# Designing a minibinder against carp transthyretin

The target is transthyretin from the common carp, Cyprinus carpio, a protein best known for carrying thyroid hormone. Its binding site combines an exposed β-strand edge, a largely hydrophobic surface beside it, and the surrounding loops.

Target sequence: ACKRLQGRIVDSVFALRSSPITTHVLNTGDGVPAARMALSLHRLDPRMAIWNLITIGKTDEDGRCPGLITSDAFTPGLYKVRFETGQYWESLGQSSFYPYVEVCRN

Starting binder, 65 residues: GPPPVLKDKDGKPVVSESLQKKVEEAKKKAEEGDPPQEIEEGDWVLVDAAQDKDKKLSFLLIALN

Structure prediction before any mutation:
Amino acid sequence: ACKRLQGRIVDSVFALRSSPITTHVLNTGDGVPAARMALSLHRLDPRMAIWNLITIGKTDEDGRCPGLITSDAFTPGLYKVRFETGQYWESLGQSSFYPYVEVCRN
Amino acid sequence: GPPPVLKDKDGKPVVSESLQKKVEEAKKKAEEGDPPQEIEEGDWVLVDAAQDKDKKLSFLLIALN
């Protein structure tokens, strides 16, 4: 019998594909993904009441940022992503009312 | 022409028809001078306005899952 009968390879692939935190950014003005937007992931240290930086990244051509955090690095808690929206709009020749936007996830 | 449909890099629709309608409604209200409404549907939020040289407002739609 071949080793595929153990069936665990498929489960491992699905587990590896899952990211505990994902994001997707769309530009509603042009109807396209917001590509190459800088962003950073933070986790609240509830003991010190400070935000610890976990990851810095950029959105890809789909407006996503794969691998923001791995399952091994993930712990339950309050997270936020800071999207550098002002830099994004500036790169498109537009001015923005805000320098960035933060979105939280519990 | 019809308003832009939110699509991925391959041109496939990304958001539900319900969310698309809410986004279009919020854009219409902003064109009427109302402040942008915060929209939430599932993990999507409508955020941040920018203004181009034509004074048109543009918005982002962000999901954090």
């Amino acid at each position: 019998a071949c080793k595929r009968l153990q069936g665990r390879i498929v489960d491992s692939v699905f587990a590896l594909r899952s990211s505990p935190i994902t994001t997707h950014v769309l530009n509603t003005g042009d109807g396209v993904p917001a590509a190459r937007m800088a962003l950073s992931l933070h986790r609240l240290d509830p003991r010190m009441a400070i935000w610890n930086l976990i990851t810095i990244g950029k959105t890809d051509e789909d407006g996503r940022c794969p691998g923001l955090i791995t399952s091994d690095a993930f712990t339950p808690g309050l997270y936020k992503v800071r999207f550098e929206t002002g830099q994004y709009w500036e790169s498109l020749g537009q001015s923005s009312f805000y320098p960035y936007v933060e979105v939280c996830r519990n | 022409g019809p308003p832009p449909v939110l699509k991925d890099k391959d041109g496939k629709p990304v958001v539900s028809e319900s969310l698309q309608k809410k986004v279009e409604e919020a854009k219409k209200k902003a064109e009427e001078g109302d402040p942008p409404q915060e929209i939430e549907e599932g993990d999507w939020v409508l955020v941040d306005a920018a203004q181009d040289k034509d004074k048109k407002l543009s918005f982002l739609l962000i999901a954090l899952n």

The binder's third strand pairs with the target backbone from Thr22 to Thr28, while its second strand hydrogen-bonds to a target loop at Ser95 and Phe97. All structures and binding effects here are computed, and only experiments could confirm them. Each trial edits the best binder so far, called the parent sequence, and is compared with it.

## The third strand and its neighbors

Trial 1 combines Lys9Gln with Leu57Ser, and predicted binding is essentially unchanged. Loop residue 9 lets go of target Glu61 and Asp62, and strand residue 57 leaves target Phe97. These contacts may be dispensable, or offset by new ones such as binder Pro36 against Phe97. Neither edit is kept.

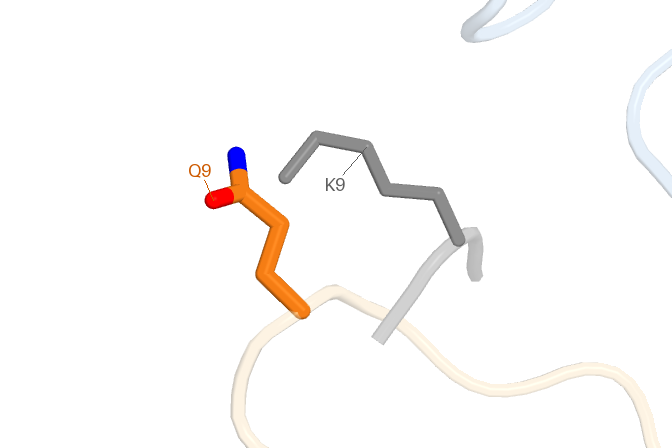
Lys9Gln, with the old binder overlaid on the new pose, shows the old side chain in gray and the new in orange; target residues, blue in other close-ups, are too distant to appear. Here and below, any dashes link polar atoms that lie close in one sampled model; some don't hold up in repeat predictions, and the text doesn't count them.

In trial 2, Leu46Gln and Leu64Thr sharply reduce predicted binding. Second-strand Leu46 only grazes target Thr28, whereas third-strand Leu64 nestles among target Ile21, Val81, Val103, Cys104 and Arg105. A smaller, polar threonine plausibly fills this pocket poorly, but the variant yields no reliable bound structure and either edit could be responsible.

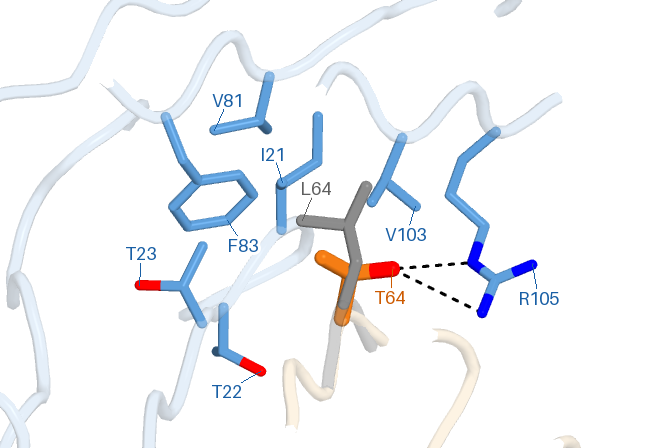
Leu64Thr is shown with target residues including Ile21, Val81, Val103 and Arg105.

Trial 3 makes the single edit Leu61Lys and is predicted to bind far worse. In the parent sequence, Leu61 pairs its backbone with target Leu26 and rests its side chain on Leu26 and Thr28. With lysine, the binder cannot be placed with confidence, probably because a charge is ill suited to covering this nonpolar patch.

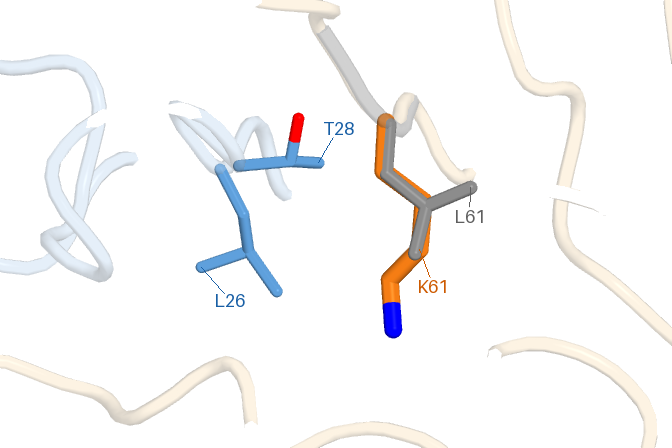
Leu61Lys appears beside target Leu26 and Thr28.

Leu61Val with Leu64Phe, trial 4, comes out behind in the prediction. Valine preserves the contacts of position 61, and phenylalanine extends those of position 64 to target Tyr79 and Lys80, while binder Leu57 loses target Phe97. The ring may fit less comfortably despite its reach, although the shorter valine could also contribute.

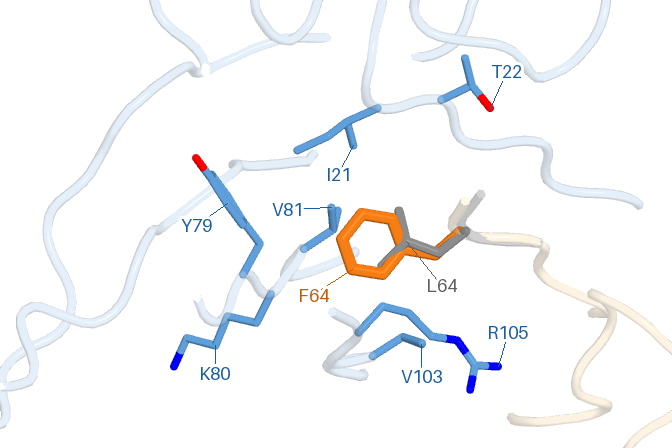
Leu64Phe is drawn among target residues including Ile21, Tyr79, Lys80, Val81 and Val103.

Trial 5 pairs Lys9Tyr with Ser58Asn and leaves predicted affinity about level. On the third strand, Asn58 retains target Trp89, reaches Gly29 and hydrogen-bonds to Gln94. Tyr9 only brushes target Asp62, where lysine lies against both Glu61 and Asp62. Gains and losses may cancel, or both may be minor.

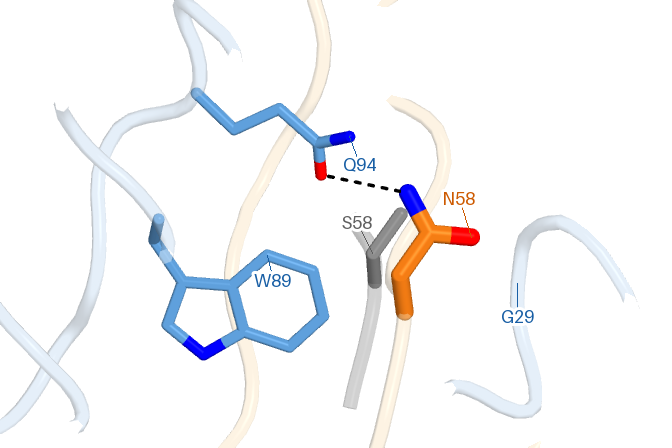
Ser58Asn is shown with target Gly29, Trp89 and Gln94.

With Val15Leu and Trp44Phe in trial 6, predicted binding is again about the same. The longer loop residue Leu15 makes fuller contact with target Leu26, and second-strand Phe44 covers target His24 and Leu26 as tryptophan does. A smaller aromatic ring seems sufficient, at least alongside Leu15.

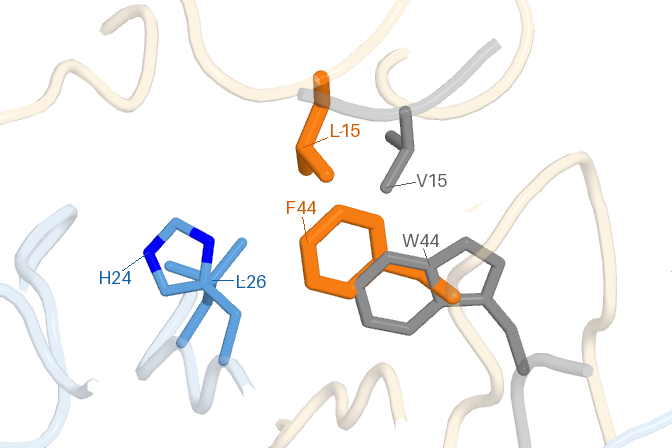
Trp44Phe and Val15Leu appear with target His24 and Leu26.

Trial 7, Trp44Ser with Phe59Val, is computed to be strongly unfavorable, and no dependable model of the complex emerges. Serine removes the ring covering target His24 and Leu26, a plausible cause given that phenylalanine is tolerated there. Phe59 bonds to target Thr28 through its backbone, which valine could also do, but its ring may support the binder's fold.

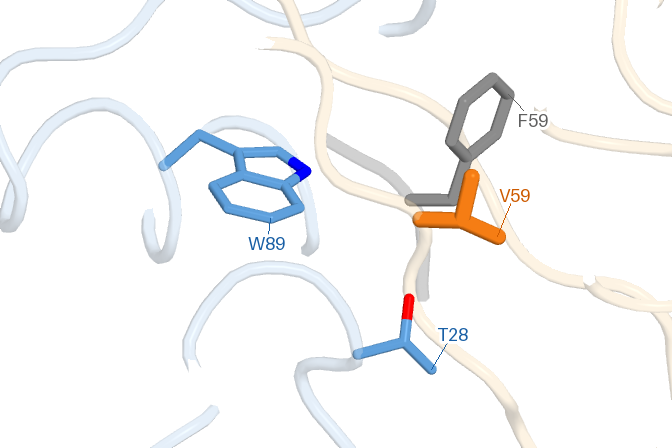
Phe59Val is drawn near target Thr28 and Trp89.

Trial 8 introduces Asp8Asn and Leu64Tyr, and predicted affinity decreases. Loop residue 8 gives up only faint contacts with target Pro33 and Asp62. Tyr64 keeps target Val103, Cys104 and Arg105 but loses Ile21 and Val81, suggesting that the bulky, hydroxyl-tipped ring cannot settle where leucine does. The starting design remains the parent sequence.

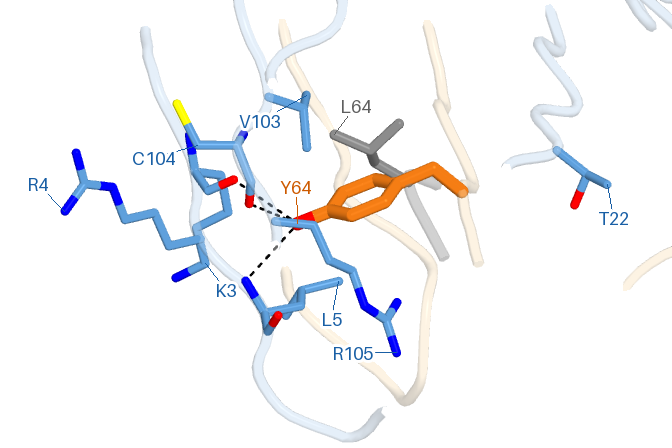
Leu64Tyr is shown with target residues including Val103, Cys104 and Arg105.

## The hairpin beside target Trp89 and Phe97

In trial 9, Asp48Asn and Lys55Gly improve predicted binding. Second-strand Asp48 hardly reaches target Tyr98, whereas Asn48 hydrogen-bonds to target Thr85 and lies against it and Val101. A neutral amide should be easier to bury than a carboxylate. Position 55 has no lasting target contact before or after, though glycine may ease the turn into the third strand. The credit cannot be divided, and both edits enter the parent sequence.

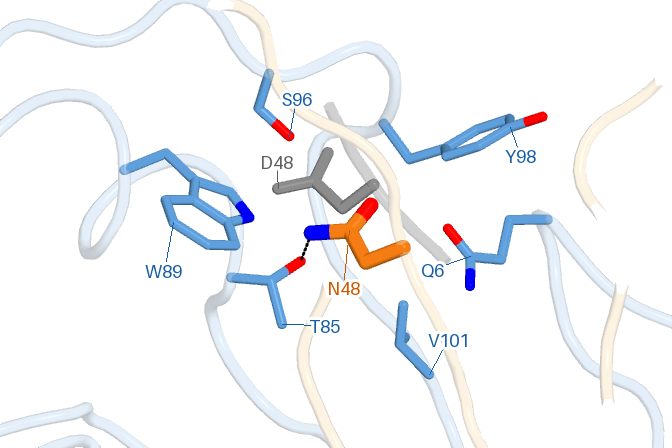
Asp48Asn appears with target residues including Thr85, Tyr98 and Val101.

Trial 10, Val47Thr with Ala50Tyr, is predicted to bind worse. The more polar Thr47 largely withdraws from target Val101. Tyr50 keeps target Trp89 and adds Gln94, but binder Gln51 loses its backbone hydrogen bond to target Ser95, and binder Asp52 leaves Gln94. The large ring may displace this end of the second strand, and weaker hydrophobic contact at position 47 may also matter.

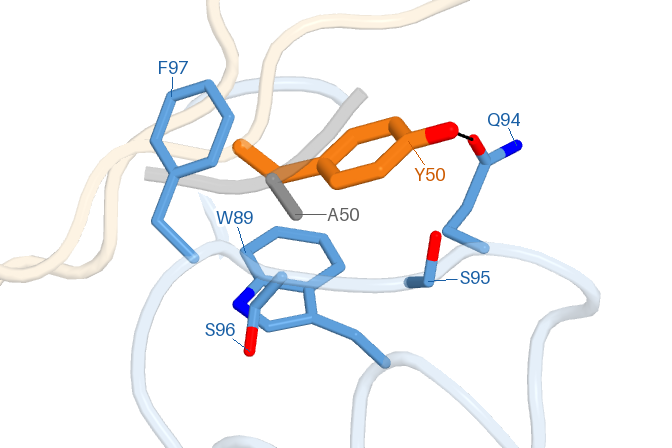
Ala50Tyr is drawn with target Trp89 and residues Gln94 through Phe97.

Asn48Ser and Ser58Thr, in trial 11, make no clear difference to predicted binding and are not kept. Ser48 gives up target Thr85 and Val101 and merely skims Phe97 and Tyr98. Thr58 stays on target Trp89 but lacks the hydrogen bond that serine now makes to Gln94. Neither side-chain hydrogen bond appears essential, which cautions against attributing the gain in trial 9 to the Thr85 bond.

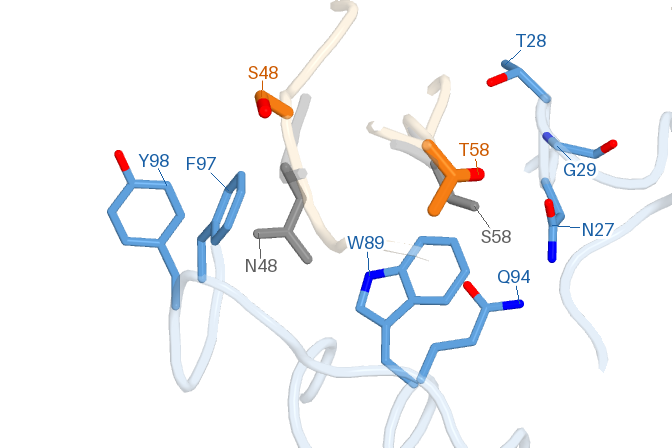
Asn48Ser and Ser58Thr are shown with target residues including Trp89, Gln94, Phe97 and Tyr98.

Trial 12 combines Ala49Phe with Phe59Leu and comes out behind in the prediction. Residue 49 retains its backbone bond and packing with target Phe97, and residue 59 retains its bonds to target Thr28. Binder Pro36 and Leu61 even gain packing, so the contacts do not explain the decline.

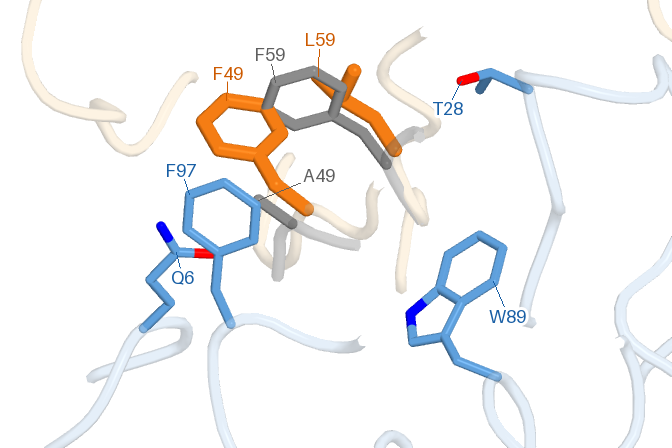
Ala49Phe and Phe59Leu appear with target Gln6, Thr28, Trp89 and Phe97.

With Lys27Ser and Leu57Val in trial 13, predicted affinity increases greatly. Residue 27, in the binder's helix, loses its hydrogen bond to the backbone of target Thr28, and residue 57 loses steady contact with target Phe97. Meanwhile, binder Pro4 settles against target Gly29 and Gly31. Shorter side chains may let the binder seat better, and valine generally suits a β-strand, but the contacts explain the gain only in part and neither edit is isolated. Both are carried forward.

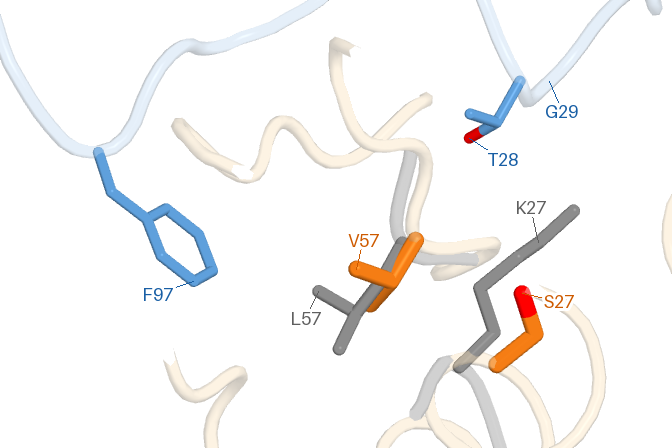
Lys27Ser and Leu57Val are drawn with target Thr28, Gly29 and Phe97.

Trial 14, Ala49Gln alone, is computed to be roughly neutral. The backbone bond to target Phe97 persists, while binder Asn48 gains a hydrogen bond to target Ser96 and binder Leu64 loses target Cys104. Position 49 apparently has room for a longer, polar side chain without profiting from it, and alanine stays.

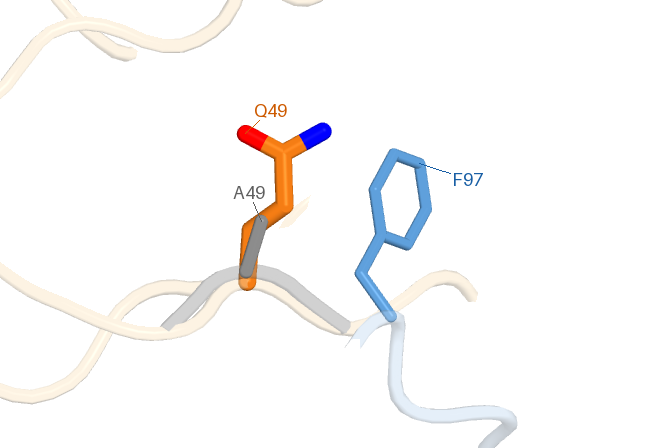
Ala49Gln is shown beside target Phe97.

## The N-terminal loop and the sheet face

In trial 15, Val5Pro is predicted to bind better and joins the parent sequence. Both residues only skim target Gly31, although binder Leu61 regains contact with target Thr28. Because proline restricts the backbone, the benefit may come from stiffening the binder's already proline-rich N-terminal loop in a suitable shape.

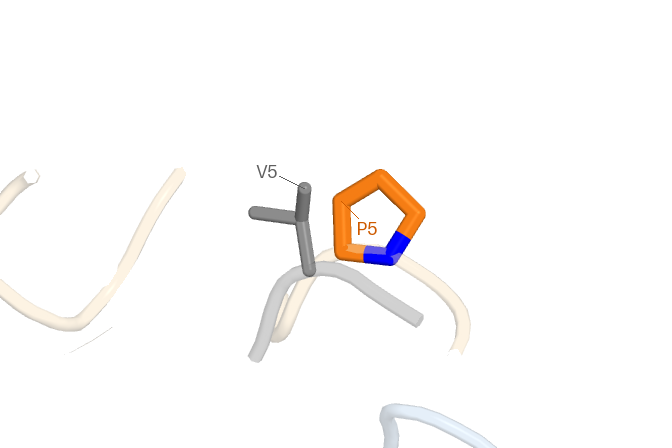
Val5Pro is shown with no target residue near enough to draw.

Trial 16 makes the edit Ile62Val, and predicted binding is reduced. Third-strand Ile62 rests on target Phe83, while valine touches both Phe83 and Val25. Binder Glu38 and Glu40 gain salt bridges to target Arg4, but binder Leu61 leaves target Thr28. Isoleucine's extra carbon probably fills this hydrophobic spot better, and the new charge pairs do not appear to compensate.

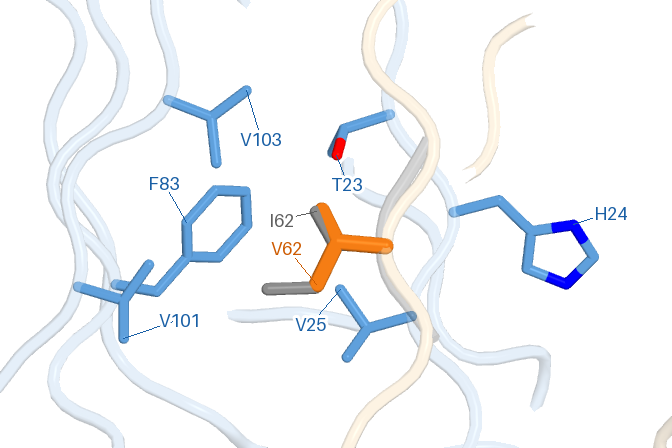
Ile62Val appears among target residues including Val25, Phe83, Val101 and Val103.

Trial 17, Asp8Tyr with Ala49Met, falls far behind in the prediction. Tyr8 removes a negative charge near target Asp62 and hydrogen-bonds to target Arg64, yet binder Pro4 loses its hold on target Gly29, Asp30 and Gly31. Met49 keeps the backbone bond to target Phe97 and leans on that residue, but forfeits alanine's contact with Trp89 and its bond to Ser96. Disturbance of either the loop or the strand could account for the loss.

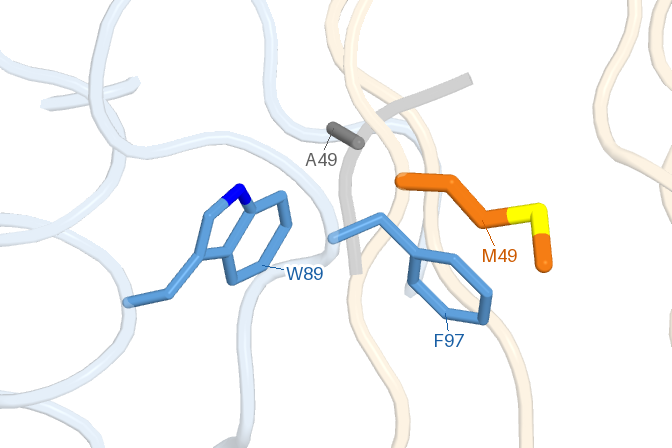
Ala49Met is drawn with target Trp89 and Phe97.

## The whole interface

The best design is the one from trial 15, which carries Val5Pro, Lys27Ser, Asp48Asn, Lys55Gly and Leu57Val. It is predicted to bind far better than the starting design, and its interface is modelled with confidence. In this model, binder Asn48 and Val57 both lie against target Phe97, a reminder that individual contacts shift between related designs.

Final binder: GPPPPLKDKDGKPVVSESLQKKVEEASKKAEEGDPPQEIEEGDWVLVNAAQDKDGKVSFLLIALN

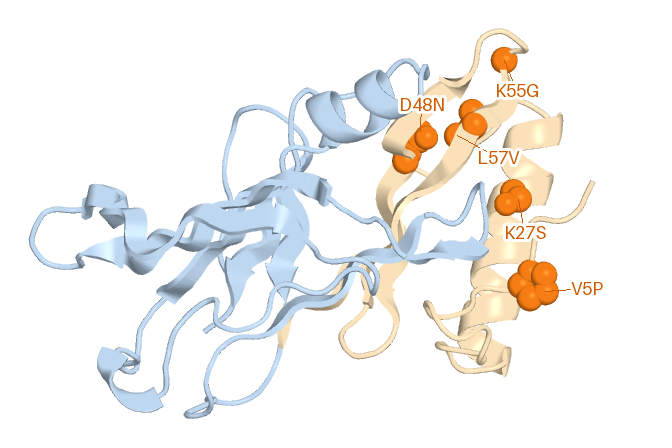
The final complex shows the target in pale blue and the binder in pale orange, with side chains that differ from the start as orange spheres.

The predictions favor a binder whose third strand pairs with the target's exposed edge through the backbones of residues 59, 61, 63 and 65, supported by well-fitted aliphatic side chains. The clearest cases are Leu61 over target Leu26 and Thr28, where lysine is very costly, and Ile62 on target Phe83, where even valine falls short. Leucine also appears best at position 64, although threonine, phenylalanine and tyrosine are each tested only alongside another edit. Binder Leu60, never varied, covers target Met37, Thr85 and Trp89.

On the second strand, the predictions favor an aromatic residue at 44, a neutral polar one at 48 together with glycine at 55, and intact backbone bonds from residues 49 and 51 to the target loop. Alanine or glutamine serves at 49. Elsewhere they favor proline at 5, and Ser27 together with Val57.

Paired edits suggest avoiding large hydrophobic side chains at 49 and 50, replacements for Phe59, and changes that pull binder Pro4 off the target. Added hydrogen bonds and salt bridges do not reliably raise predicted affinity, which seems to depend more on a well-seated backbone and nonpolar side chains of matching size.